# Substitutions in a nanobody against a haloacid dehalogenase-like hydrolase

The starting design is a 117-residue nanobody modelled against a bacterial haloacid dehalogenase-like hydrolase. Every structure and every verdict on binding here comes from computation, not from experiment.

Target: MTTEEYDASVAEWVATAKHPRFNKLYSECVYQPMLEVLAYLRANGFKTFIVSGGGQDFMRVWAEEVYGIPPQQVVGTNSKTVFEIRDGKAVLVKTLDNLFIDDKGGKPVGIHRFIGRRPVMSFGNSDGDKAMLEYATVGNPLPSFGLIVHHTDAVREYAYDANPKSSGRLVDALADAPKRGWVVVDMAKEWNTVFKK

Starting design: QVQLQESGGGLVQPGGSLRLSCAASGSDESFFVMGWYRQAPGKQRELVAAIVGTRGTYYADSVKGRFTISRDNAKNTVYLQMNSLKPEDTAVYYCTARGPFSSGDYWGQGTQVTVSS

Numbering runs sequentially along each chain, without an antibody scheme. In CDR1, binder F32 lies against target Y6, V10, W13 and F58. In CDR2, binder V52 meets target M1, Y6 and L96, and binder R55 forms a salt bridge with target E12. In CDR3, binder P100 and F101 cover target aromatics including Y26 and F58, while binder S103 reaches target loop residues G53 and D103. Each round alters the baseline, the best design so far.

Round 1. S30T changes a serine hydrogen-bonded to target K18 and Y26, and F101L replaces a ring touching target Y26, F58 and W62. The pair is predicted to be harmless, with no gain, so the baseline stays. Binder T30 trades the K18 bond for contact with target W13, and L101 meets target F58 and M59 and bonds to the target G54 backbone. The ring appears dispensable.

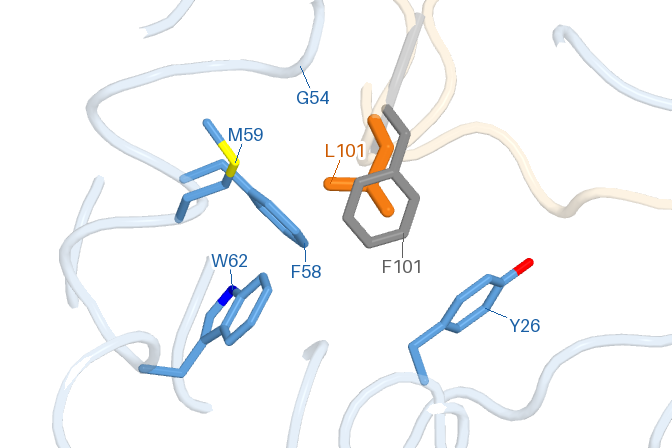
F101L among target Y26, F58, M59 and W62, with the old side chain gray, the new one orange and target residues blue. Throughout, dashed lines are the polar contacts of just the one model drawn; only those that persist from model to model count as bonds in the text.

Round 2. F101V removes the same ring, and S103P replaces a serine hydrogen-bonded to target G53, N98 and D103. Predicted affinity holds level, and neither is kept. Binder V101 gives up the aromatic packing but bonds to the target G54 backbone, while P103 rests on target G53 and D103 without the serine's hydrogen bonds.

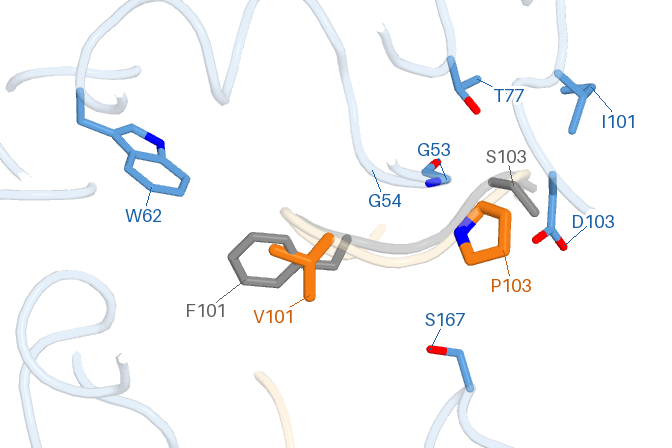
S103P and F101V near target G53, G54, W62 and D103.

Round 3. D28M alters a residue whose backbone bonds to target H19, and A50L enlarges one that grazes target L96. The variant is expected to be a weaker binder and is dropped. It has no reliable modelled placement, so contacts cannot explain why.

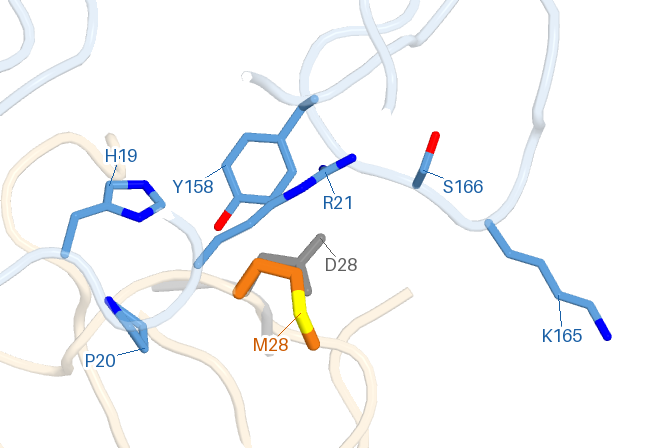
D28M beside target H19, P20 and R21.

Round 4. F32L shrinks the side chain against target Y6, V10, W13 and F58, while S102Q lengthens one brushing target G53 and G54. No real change in affinity is predicted, and the baseline stands. Binder L32 keeps target W13 and F58, which may be enough, and Q102 remains peripheral.

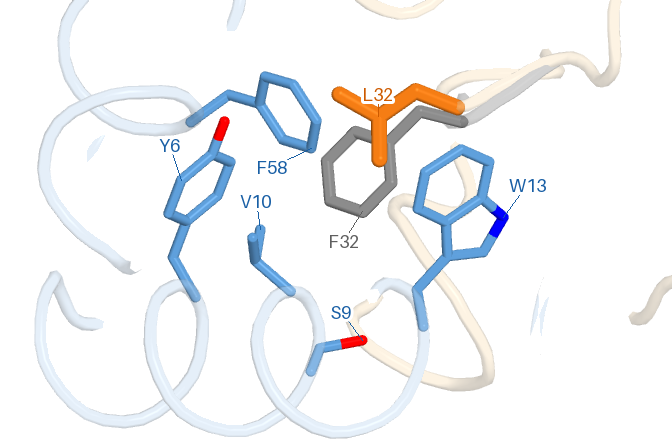
F32L among target Y6, V10, W13 and F58.

Round 5. V52I enlarges the valine on target M1, Y6 and L96, G56L replaces a glycine skimming target M1 and S9, and D105E changes a residue with no stable contact. The result is a predicted gain, and all three enter the baseline. Binder I52 keeps target M1 and Y6 and bonds through its backbone to target S9, while L56 covers target M1, E5 and S9. Binder E105 stays uninvolved, and P100 gains a backbone bond to target G55. Added packing along the target's first helix plausibly helps, though no substitution is isolated.

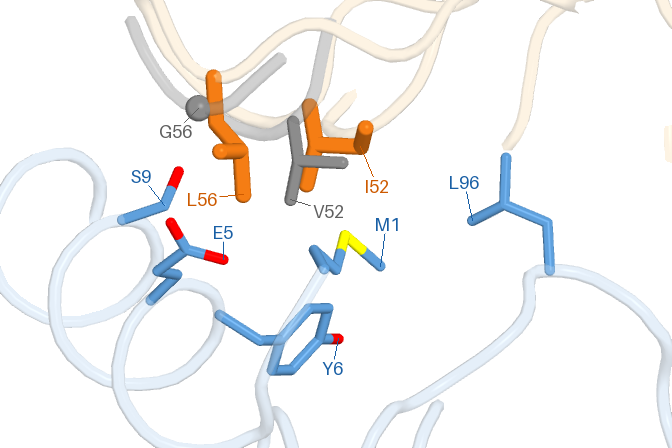
V52I and G56L beside target M1, E5, Y6 and S9.

Round 6. S102K and S103R put positive charges where one serine grazes target G53, G54 and S167 and the other bonds to target G53 and D103. They are expected to reduce affinity and are discarded. Binder K102 only brushes target S166, and R103 lies on target S167 instead of pairing with D103. Bonds to the target L96 and G55 backbones also vanish, suggesting that the long side chains displace CDR3.

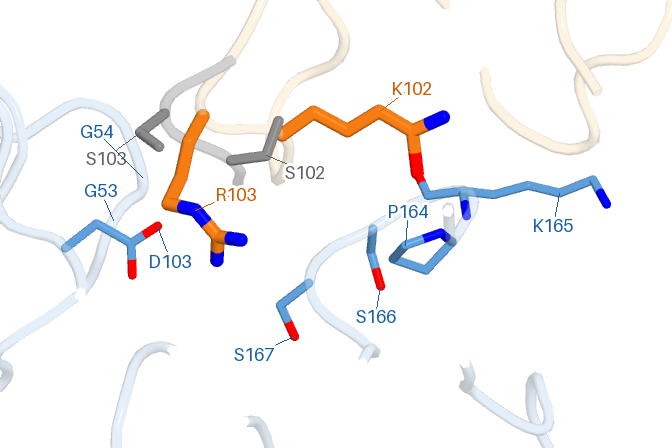
S103R and S102K near target G53, D103, S166 and S167.

Round 7. F32V trims the ring lying on target Y6, S9, V10, W13 and F58, and L56R puts a charge in place of the leucine on target M1, E5 and S9. A large predicted loss follows, leaving the baseline unchanged. No dependable pose emerges, but disturbing two nonpolar contacts at once is a plausible cause.

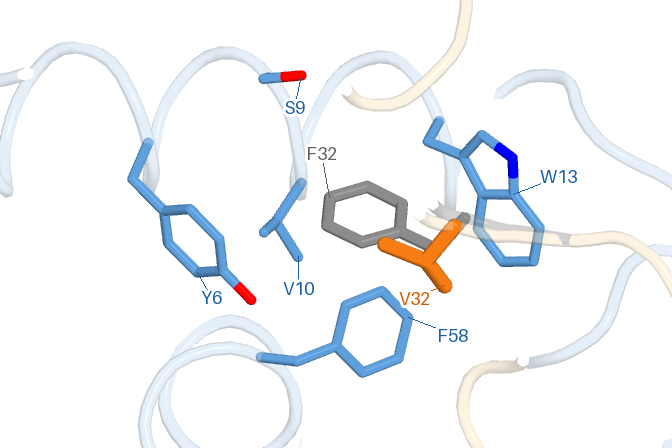
F32V, laid onto the earlier design's pose, among target Y6, V10, W13 and F58.

Round 8. I52S replaces the isoleucine packed against target M1 and Y6, and S102H replaces the serine skimming target G53, G54 and S167. This variant is expected to be a much weaker binder and is set aside. Its placement is uncertain, so blaming lost hydrophobic packing or the histidine's bulk remains conjecture.

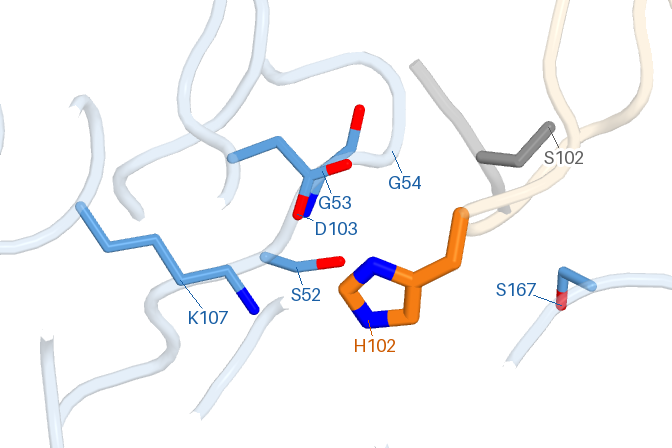
S102H, laid onto the earlier design's pose, near target G53, G54 and S167.

Round 9. S30L replaces the serine against target Y26, and R98W replaces an arginine bonded to the target L96 backbone. Predicted binding is about the same, and neither is adopted. Binder L30 now meets target P20 and W98 meets target G55, so new packing may offset the lost hydrogen bonds.

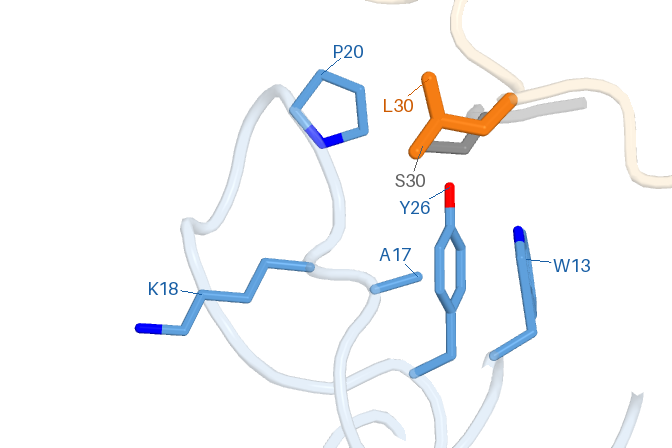
S30L near target W13, P20 and Y26.

Round 10. G99S changes a glycine without lasting target contact, and S103P again replaces the serine bonded to target G53 and D103. Together they are expected to enhance affinity, and both are carried forward. Binder S99 stays off the target, while P103 fits against target G53, I101 and D103. Binder framework residues R71 and N73 also reach target W13. Losing a glycine and adding a proline may stiffen CDR3, but the proline cannot take sole credit, given round 2.

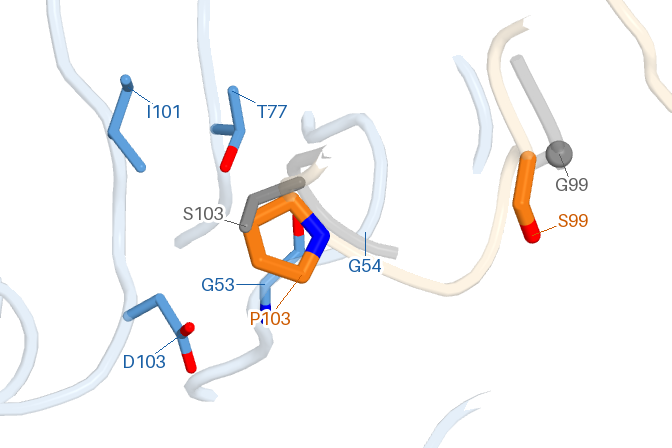
S103P and G99S with target G53, I101 and D103.

Round 11. F32R puts a charge where the ring meets target Y6, S9, V10, W13 and F58, and T54H replaces a threonine bonded to target E12. The pair is predicted to be very harmful and is rejected. There is no trustworthy pose, though burying arginine among nonpolar residues would probably be costly.

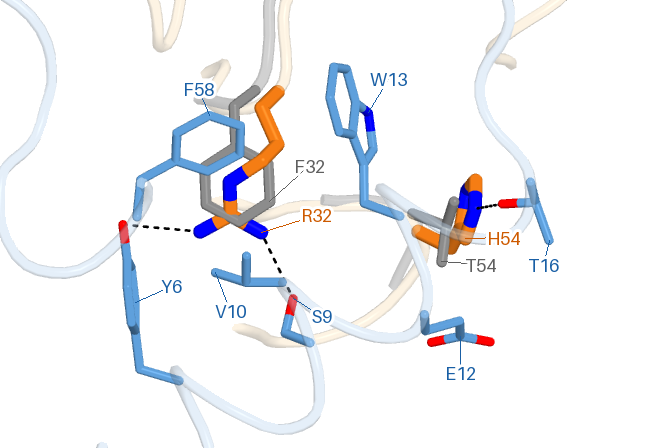
F32R and T54H near target Y6, E12, W13 and F58.

Round 12. S27G alters a serine grazing target K165, L56P the leucine on target M1, E5 and S9, and F101L the ring on target Y26 and F58. The outcome is a predicted loss, so the baseline holds. Binder G27 still grazes target K165 and L101 meets target F58 and W62, but P56 loses steady contact. Since F101L is tolerated in round 1, the proline is the likeliest cause.

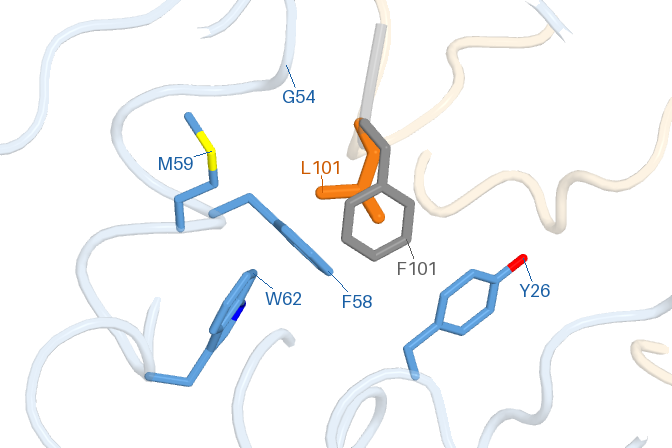
F101L among target Y26, F58 and W62.

Round 13. G26N and S27P change two residues lightly touching target K165, and G53A adds a methyl group close to target S9 and W13. The trio is expected to reduce affinity and is not kept. Binder N26 loses contact, P27 brushes target P20, and A53 presses on target W13, while neighbouring binder I52 loses its bond to target S9. Either crowding in CDR2 or a reshaped CDR1 could be responsible.

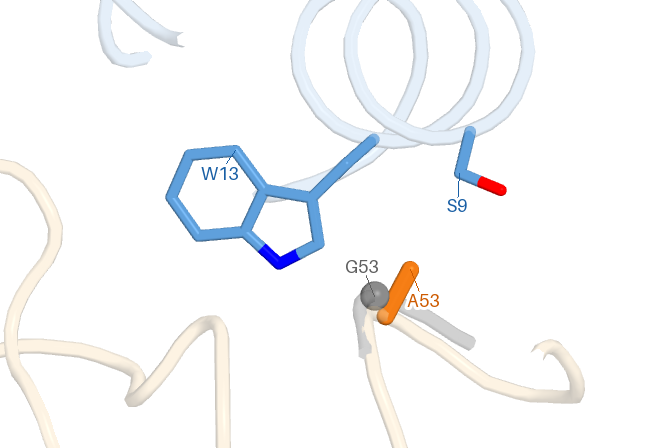
Binder G53A beside target S9 and W13.

Round 14. F32L shrinks the ring on target Y6, S9, V10, W13 and F58, G53K enlarges the glycine near target S9 and W13, and S102G trims the serine near target G53 and G54. A far weaker binder is expected, and all three are dropped. The pose is unresolved, but F32L is tolerated in round 4 and binder position 102 makes little contact, so suspicion falls on crowding by lysine.

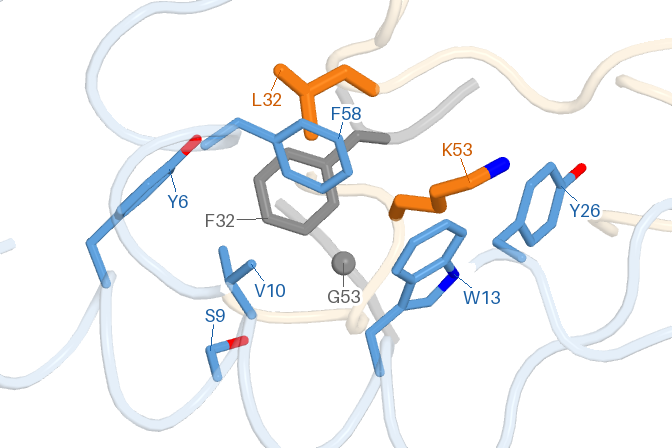
F32L and G53K near target Y6, S9, W13 and F58.

Round 15. G26A changes the glycine grazing target K165, and T54W replaces the threonine bonded to target E12. The pair is predicted to be helpful and joins the baseline. Binder A26 has no stable contact, whereas W54 spreads over target E12, W13 and A17 and hydrogen-bonds to target T16. The indole, offering a broad face and a hydrogen-bond donor, probably outweighs the loss of the framework contacts with target W13, although it is not tested alone.

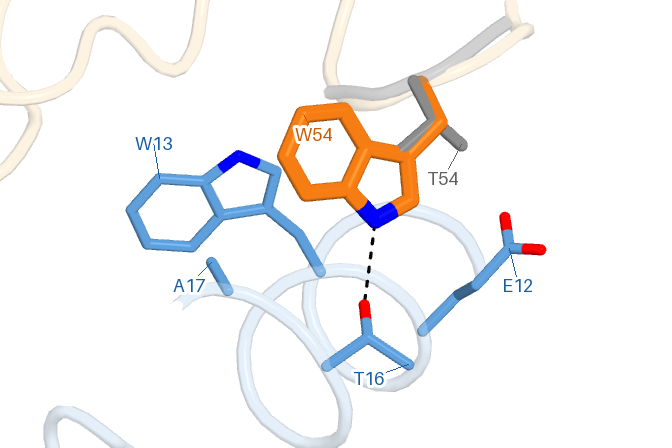
T54W beside target E12, W13, T16 and A17.

Round 16. F32V and W54G remove two rings, one on target Y6, S9, V10, W13 and F58, the other on target E12, W13, T16 and A17. The predicted loss is large, and the baseline remains. Binder V32 retains only target W13 and F58, and G54 merely skims target S9 and W13. Uncovering so much of the helix likely explains it.

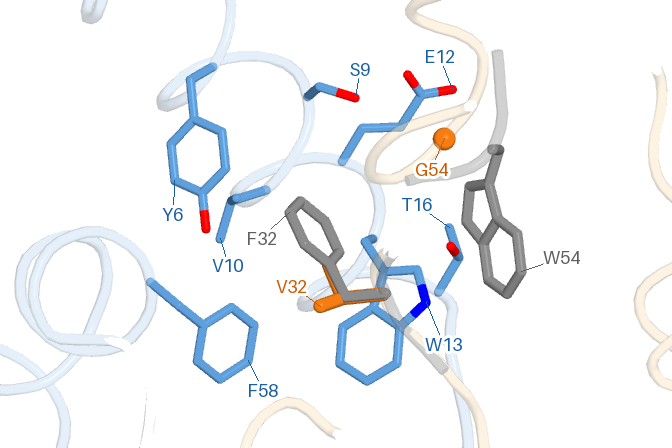
F32V and W54G near target Y6, E12, W13 and F58.

The best design is that of round 15, carrying G26A, V52I, T54W, G56L, G99S, S103P and D105E. It is expected to be a much stronger binder than the start, with moderate confidence in its modelled interface.

Final design: QVQLQESGGGLVQPGGSLRLSCAASASDESFFVMGWYRQAPGKQRELVAAIIGWRLTYYADSVKGRFTISRDNAKNTVYLQMNSLKPEDTAVYYCTARSPFSPGEYWGQGTQVTVSS

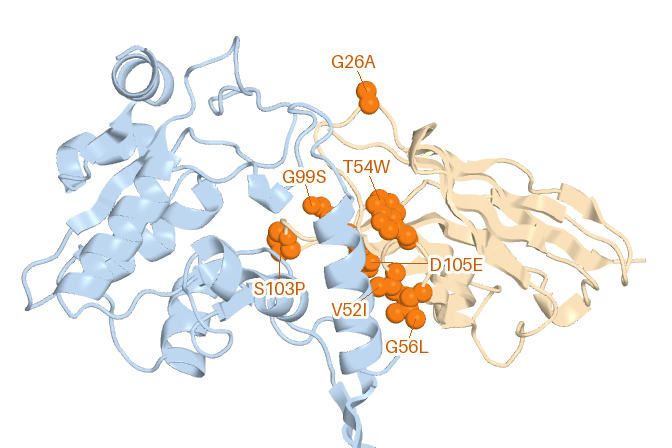
The whole final complex, with the target pale blue, the binder pale orange and side chains that differ from the start as orange spheres.

The predictions favor broad, mostly nonpolar coverage of the target's first helix and nearby aromatics. On the binder, that means phenylalanine at 32 (leucine can be tolerated), aliphatic side chains at 52 and 56, and tryptophan at 54, beside the R55 salt bridge to target E12. In CDR3, they favor P100 and a hydrophobic residue at 101 by the target's aromatic patch, with P103, accompanied by S99, against the target's loops. As far as combined substitutions can show, they disfavor valine or arginine at binder position 32, anything larger than glycine at 53, loss of packing at 52, 54 or 56, and long positive side chains together at 102 and 103.